Biochemist: The target is a bacterial nucleotidyltransferase domain-containing protein.

Its sequence is: MTKVDDTLLQEMTDRLVRTFAPEQVILFGSRAWGRPDEGSDVDLYVIVSESSERPLQRARRALACLSGLQVAKDVLVRTRAEAEKFRDVYASLESQVFEKGRVLYERH

The starting minibinder is: NLLRTILRLMRESPNLEDLKSDRDFFIEYARINVEEKGGSDPKLRKEYEEIKRRLEEVYEEIKREREANQ

Co-folded model of the target and the binder:
């Protein structure tokens, strides 16, 4: 089992940045604000400006670009508009990501 | 909950071939995750089987709906 540390998170972030040219990559879930164990997923929320892909295809491409990293991972890729739609919705994933997430990458 | 989101988004697949490909991708992804987390843990295998079952169930439901509309 590969240990999740800042080096692994940086490699995952670098791959996502090259693949999607995102505005942000944000760590969420137990590794950002909970009590993770060795088996806990690395949960990443990727925000892009725009996308011509269906949401499910974006998720598949994100998981593919992280292939070979021996860590459990869940990745969501949303446009800014999609992410902002639920930002102020009580108890939504987006509200928690924006409130409690750990920003790993931000453009500019 | 990623699985719930995936199941909902499968309904947006443009045709049955893509729907089957989406199902197969996430079933295989779930299987690989069990192997990477420690492969032989009965709890993880049970979770994988449940994820697989739900993906297959939603696939068949959508397939039936689309075939009924032909």
């Amino acid at each position: 089992m590969t240990k999740v540390d800042d080096t692994l998170l940086q490699e995952m972030t670098d791959r996502l940045v090259r693949t999607f040219a995102p505005e942000q990559v944000i760590l969420f879930g137990s590794r950002a604000w909970g009590r993770p164990d060795e088996g806990s997923d690395v949960d990443l929320y990727v925000i892009v400006s725009e996308s011509s892909e269906r949401p499910l295809q974006r998720a598949r491409r994100a998981l593919a670009c992280l292939s070979g990293l021996q860590v459990a991972k869940d990745v969501l890729v949303r446009t800014r508009a999609e992410a902002e739609k639920f930002r102020d919705v009580y108890a939504s994933l987006e509200s928690q990501v924006f409130e409690k997430g750990r920003v790993l990458y931000e453009r500019h | 909950n990623l699985l719930r989101t995936i199941l909902r988004l499968m309904r947006e697949s443009p045709n049955l071939e893509d729907l089957k490909s989406d199902r197969d991708f996430f079933i295989e992804y779930a299987r690989i995750n069990v192997e990477e987390k420690g492969g032989s843990d009965p709890k993880l295998r049970k979770e994988y089987e449940e994820i697989k079952r739900r993906l297959e169930e939603v696939y068949e439901e959508i397939k039936r709906e689309r075939e009924a509309n032909q």

Structural biologist: None of these binders has been made or assayed, so every structure and binding effect is a prediction.

Biochemist: The first candidate combines D22->E and Y29->M in the binder's second helix. How does it fare?

Structural biologist: The pair is predicted to be very harmful. Binder D22 forms salt bridges with target R54 and R60, hydrogen-bonds to Q57 and touches L56, while binder Y29 rests against target L63. The variant has no reliable placement. Glutamate keeps the charge, but its extra carbon may misalign that network, though I cannot separate the two replacements.

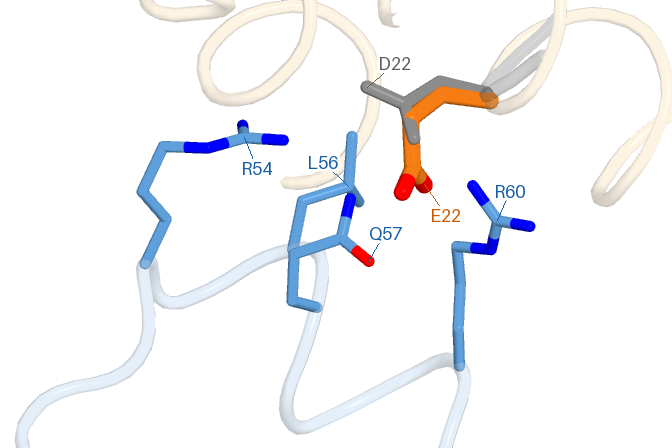
D22->E is overlaid on the earlier pose near target R54, L56, Q57 and R60, with the old side chain gray, the new one orange and target residues blue. These views use one predicted model apiece and draw its polar contacts as dashes; the discussion ignores those that don't recur across predictions.

Biochemist: What about E36->T, further along that helix?

Structural biologist: It is predicted to be harmless, without benefit. Glutamate lies against target Q70, whereas threonine meets V71 and A72. Binder R8, N33 and K37 also pick up contacts with target F86, A72 and G39, respectively. These additions bring no overall gain, so the start remains the working design.

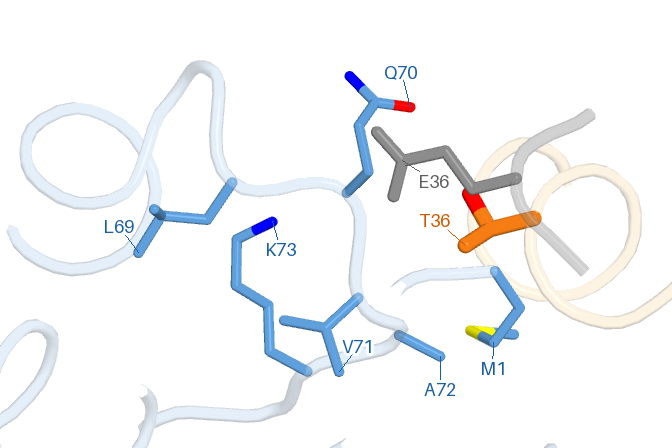
E36->T is shown with target Q70, V71 and A72.

Biochemist: And L9->A in the first helix, together with Y29->L?

Structural biologist: This candidate is far less likely to bind, by the model. Binder L9 covers target P55 and L56, and binder Y29 meets target L63. No convincing pose remains. Alanine probably leaves the first hydrophobic patch poorly covered, although the other replacement may contribute.

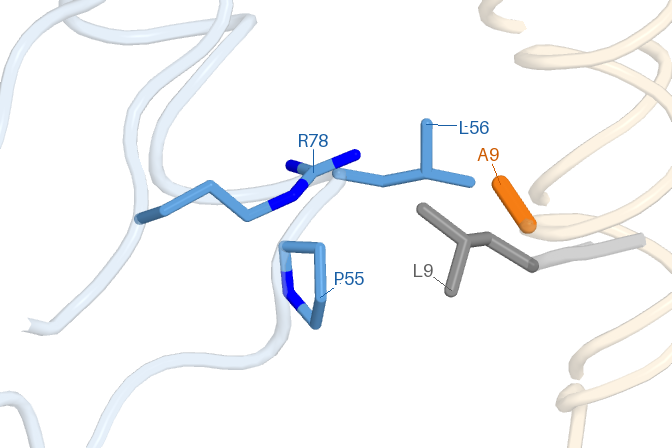
L9->A appears beside target P55, L56 and R78.

Biochemist: What happens with L9->F and F26->H, one on each helix?

Structural biologist: They are expected to hurt. Binder L9 and F26 both press against target L56, also reaching P55 and R60 respectively, and the variant's position is uncertain. Phenylalanine may fit the leucine's space badly, or histidine may be too polar for this patch.

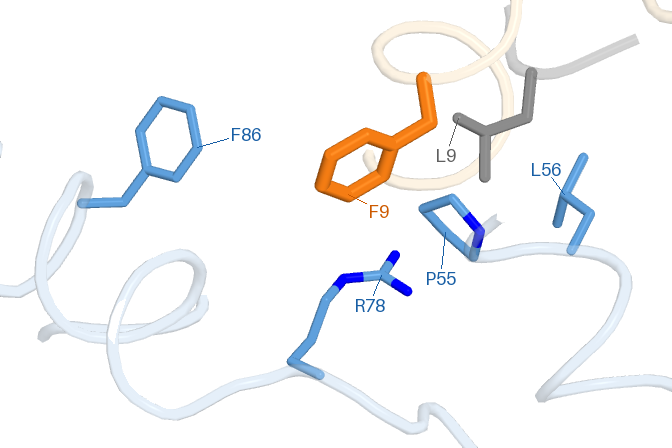
L9->F is drawn with target P55, L56, R78 and F86.

Biochemist: How about M10->V with E12->R, both in the first helix?

Structural biologist: That combination is predicted to be very harmful. Binder M10 only grazes target L56, and binder E12 hardly reaches target R54 and P55, yet the variant finds no dependable pose. Such light contacts don't explain the loss, though repulsion between the new arginine and target R54 is possible.

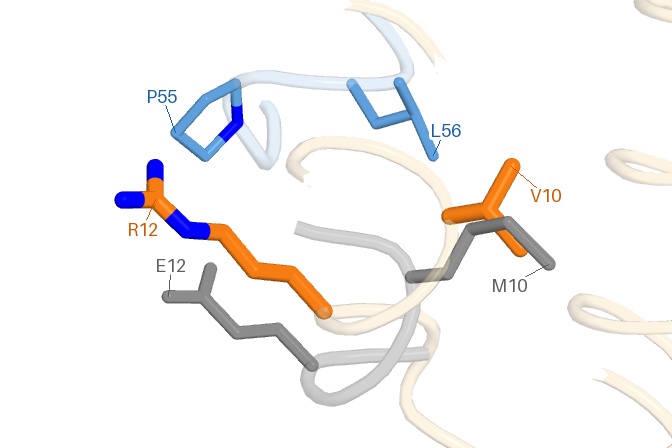
M10->V and E12->R are superimposed on the earlier pose beside target P55 and L56.

Biochemist: What does K37->I do, late in the second helix?

Structural biologist: It is expected neither to help nor to hurt. Lysine touches target A72, and isoleucine keeps that contact while adding M1 and V71. The broader hydrophobic contact offers no clear advantage, so binder K37 stays.

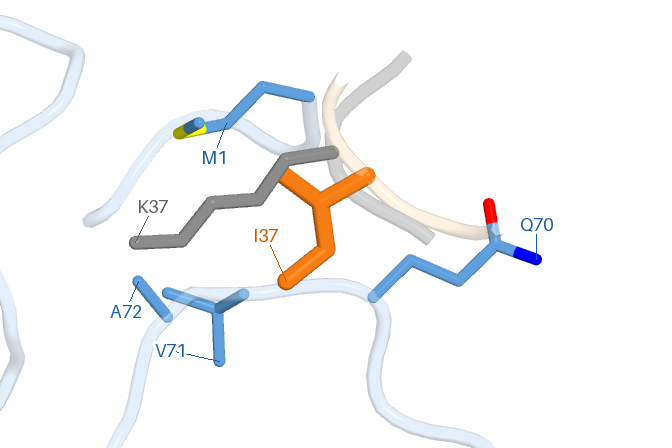
K37->I is shown near target M1, V71 and A72, with the old binder laid onto the new pose.

Biochemist: And its neighbour, E36->W?

Structural biologist: By the model, binding is about as likely as before. Tryptophan keeps the glutamate's contact with target Q70 and extends to V71, but the large ring yields no net gain and is not carried forward.

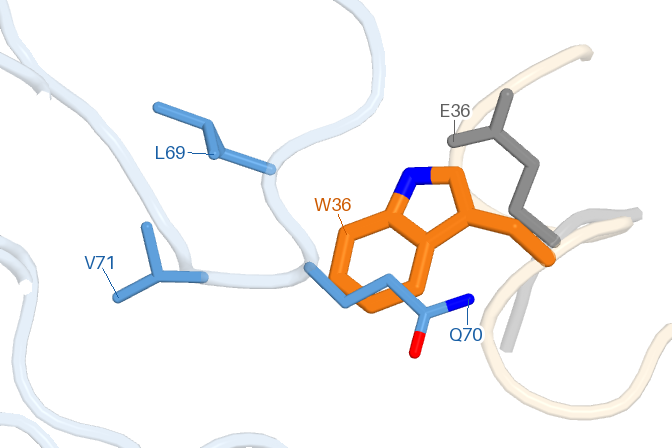
E36->W appears with target L69, Q70 and V71, with the old binder overlaid on the new pose.

Biochemist: The next candidate has L2->N and I6->W in the first helix. What is the result?

Structural biologist: It is less likely to bind, by the model. Binder L2 leans on target D74, and binder I6 on target L56. The new contacts cannot be assigned with confidence. Asparagine may give up useful nonpolar surface, or tryptophan may crowd the interface.

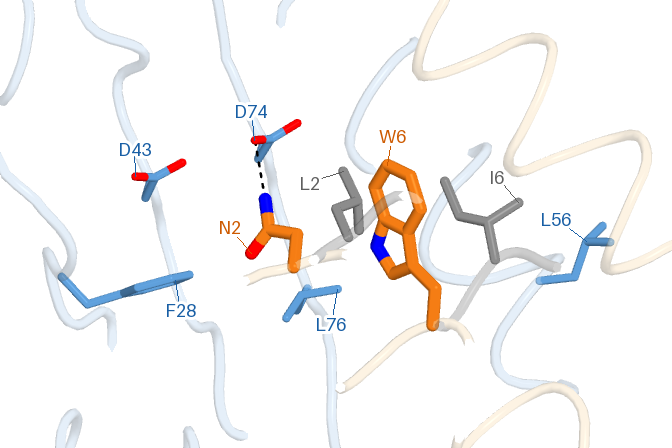
L2->N and I6->W are drawn among target F28, D43, L56, D74 and L76.

Biochemist: What about S21->Q in the second helix?

Structural biologist: This replacement is predicted to be harmless. Serine hydrogen-bonds to target R60, which glutamine only brushes. Meanwhile binder D18 gains a salt bridge with target R54, perhaps compensating. The working design keeps serine.

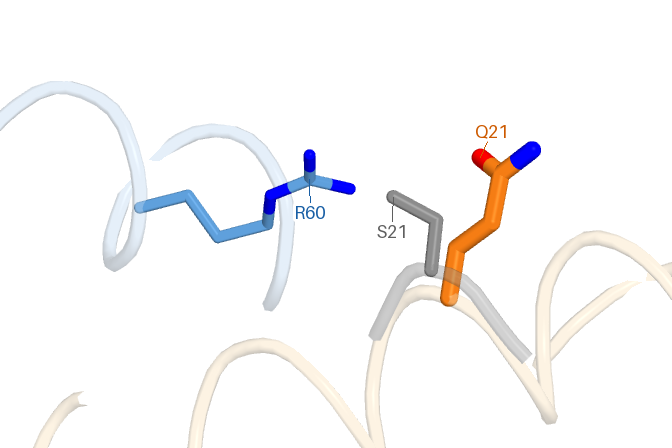
S21->Q is shown next to target R60.

Biochemist: How does Y29->V do on its own?

Structural biologist: It is expected to make little difference and is not kept. Valine still reaches target L63. Binder N33 gains contact with target A72 and a hydrogen bond to the K73 backbone, and binder R8 meets target F86. In exchange, binder I6 and F26 lose their contacts with target L56 and R60, respectively. The aromatic ring at 29 appears dispensable.

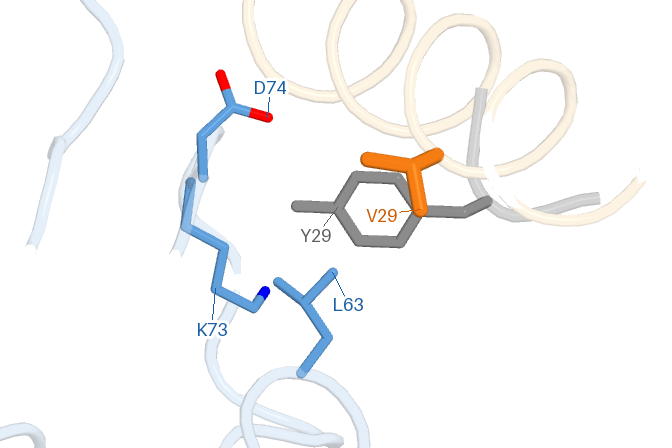
Y29->V appears with target L63, K73 and D74.

Biochemist: And E36->I?

Structural biologist: That is predicted to be helpful, and it enters the working design. Glutamate meets target Q70, while isoleucine lies against both Q70 and V71. Tryptophan reaches the same pair without benefit, and threonine is branched too, so I infer that isoleucine's particular combination of compact shape and hydrophobicity suits this loop.

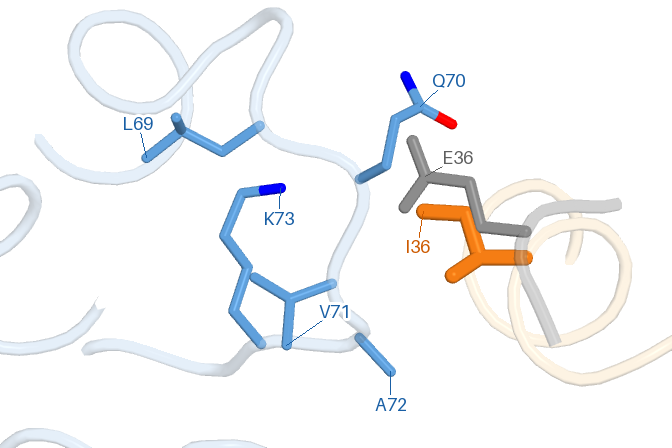
E36->I is drawn beside target L69, Q70, V71, A72 and K73.

Biochemist: With I36 in place, what do D18->Q and K37->Y do in the second helix?

Structural biologist: They are expected to hurt badly. Binder D18 only skims target R54, but binder K37 now touches target G39 and A72 and forms a salt bridge with target D41. The variant cannot be placed reliably. Both replacements remove a charge near an opposite one, which may explain the loss, as may tyrosine's bulk.

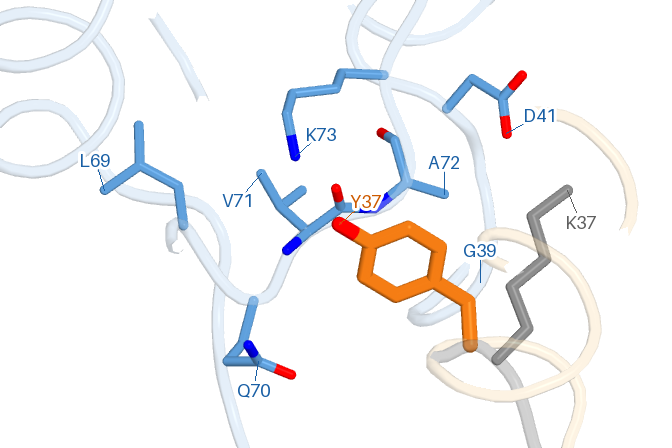
K37->Y is overlaid on the earlier pose near target G39, D41 and A72.

Biochemist: What about I6->T with F25->Y, one on each helix?

Structural biologist: Binding becomes far less likely, by the model, with no trustworthy pose. Binder I6 now scarcely meets target L56, whereas binder F25 sits against target R60 and L63. I suspect the added hydroxyl is poorly accommodated there, but threonine could also weaken the first helix.

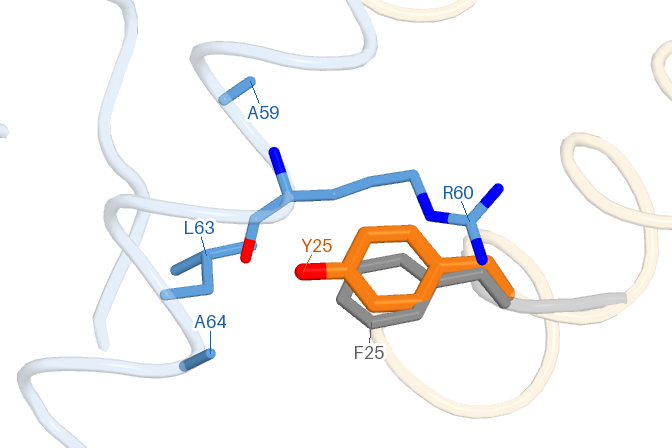
F25->Y is superimposed on the earlier pose among target A59, R60, L63 and A64.

Biochemist: How does N33->Q in the second helix compare?

Structural biologist: It is predicted to be harmless. Both amides touch target A72 and hydrogen-bond to the backbone of K73, so the extra length seems tolerated. With nothing gained, binder N33 stays.

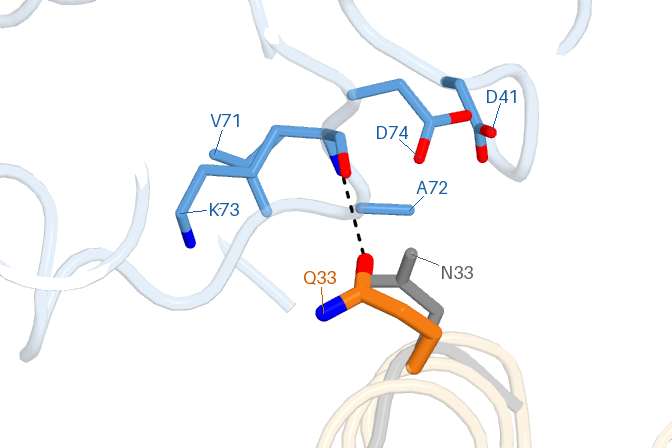
N33->Q is shown with target D41, V71, A72, K73 and D74.

Biochemist: And I36->F?

Structural biologist: This single replacement is predicted to be very harmful. Isoleucine's fit against target Q70 and V71 gives way to an uncertain pose. Size alone cannot be the reason, since the larger tryptophan is tolerated here. Phenylalanine's particular geometry may be at fault, but the contacts don't settle it.

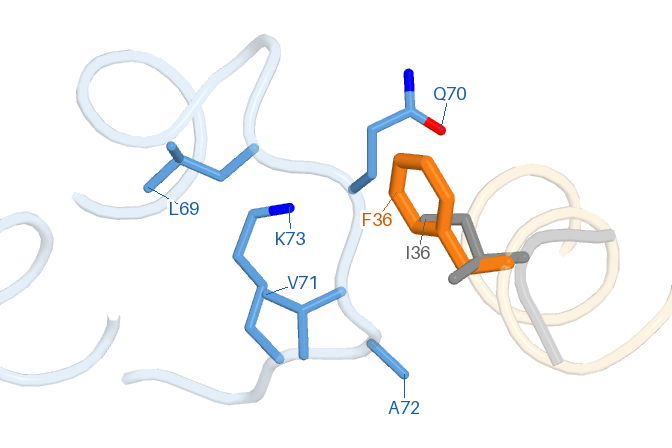
I36->F appears beside target L69, Q70, V71, A72 and K73.

Biochemist: What happens when D22->E is paired with F25->Y?

Structural biologist: Together they are expected to hurt severely. Binder D22 bridges target R54 and R60, and binder F25 also lies against that R60. No credible placement emerges for the variant. Both replacements may disturb the same arginine, though neither is isolated.

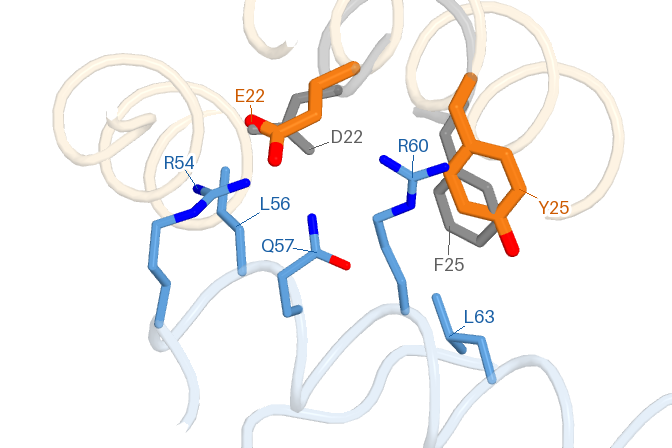
D22->E and F25->Y are laid onto the earlier pose with target R54, L56, Q57, R60 and L63.

Biochemist: And S21->E with D22->E?

Structural biologist: This candidate is less likely to bind, by the model. The binder shifts, and neither glutamate holds a stable contact. Binder S21's hydrogen bond to target R60 disappears, along with binder D22's whole network and binder F26's contact with that arginine. Negative charge alone seems insufficient without suitable geometry.

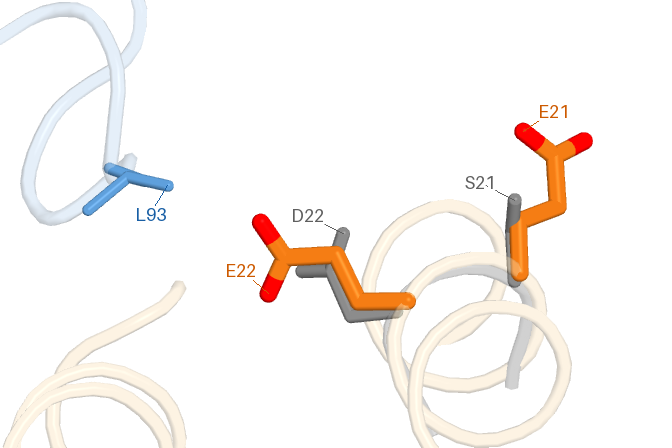
S21->E and D22->E are shown with target L93, with the old binder laid onto the new pose.

Biochemist: What about D41->S, in a loop of the binder?

Structural biologist: It is expected to be harmless, and the working design is unchanged. Neither aspartate nor serine makes lasting contact with the target, which fits the lack of effect.

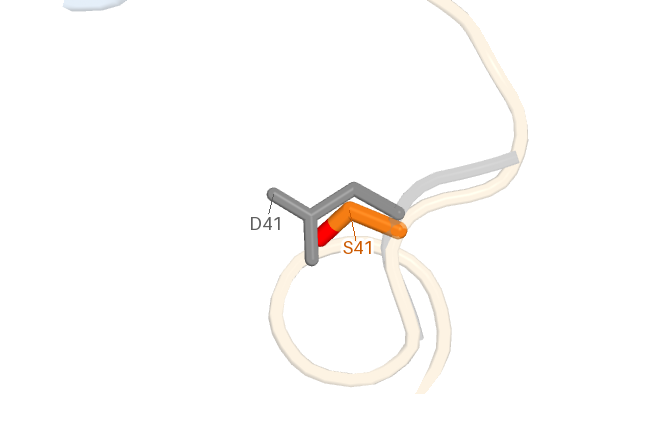
Binder D41->S is shown with no target residue close enough to draw.

Biochemist: How does R8->K in the first helix fare with Y29->Q?

Structural biologist: The pair is predicted to be very helpful, and both join the working design. Neither residue at 8 consistently touches the target. Binder Y29 meets target L63 and K73 and hydrogen-bonds to the K73 backbone, while glutamine retains only L63. Elsewhere, binder L2 gains target F28. A slimmer side chain may let the helices settle better, but the contacts don't explain so large a gain, and neither replacement can take sole credit.

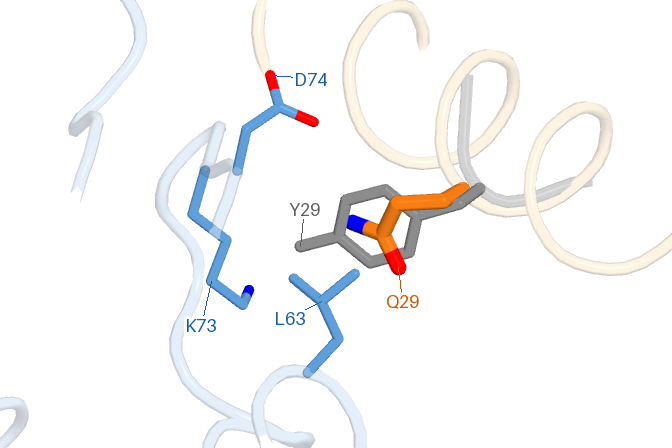
Y29->Q is drawn with target L63, K73 and D74.

Biochemist: Which design is best overall?

Structural biologist: The one carrying R8->K, Y29->Q and E36->I. By the model, it is far more likely to bind than the start, and its interface is confidently predicted.

Its sequence is: NLLRTILKLMRESPNLEDLKSDRDFFIEQARINVEIKGGSDPKLRKEYEEIKRRLEEVYEEIKREREANQ

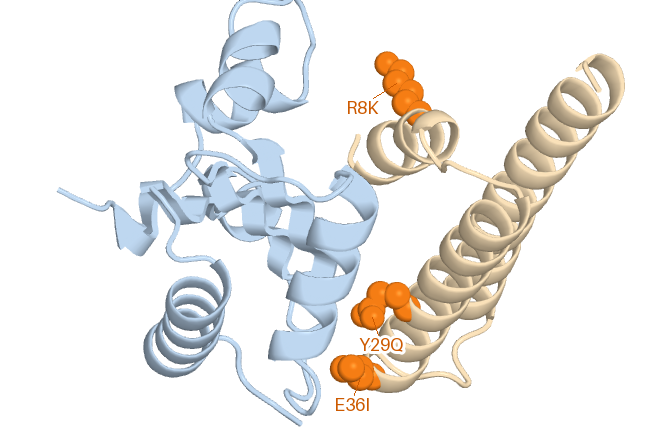
The whole final complex shows the target in pale blue and the binder in pale orange, with side chains that differ from the start as orange spheres.

Biochemist: So what does this target want from a binder?

Structural biologist: The predictions favor a short acidic side chain at binder 22, pairing with target R54 and R60, beside a hydrophobic face. On that face, binder L9 covers target P55 and L56, while binder M10, F25 and F26 together cover target L56, R60 and L63. Binder L2 and T5 extend the interface to target L76, with the leucine also reaching F28 and D74.

Along the second helix, the predictions favor glutamine at 29, in company with K8 on the first helix, and an amide at 33 for the target's K73 backbone. They also favor isoleucine at 36 against target Q70 and V71, and keeping the neighbouring lysine, which pairs with target D41. Binder positions 21, 33 and 41 tolerate some change.

The clearest thing to avoid is phenylalanine at 36. The predictions also disfavor lengthening binder D22, resizing L9, making F25 or F26 more polar, and the combinations L2->N with I6->W, M10->V with E12->R, and D18->Q with K37->Y. All of those warnings come from paired replacements, so each residue's share remains uncertain.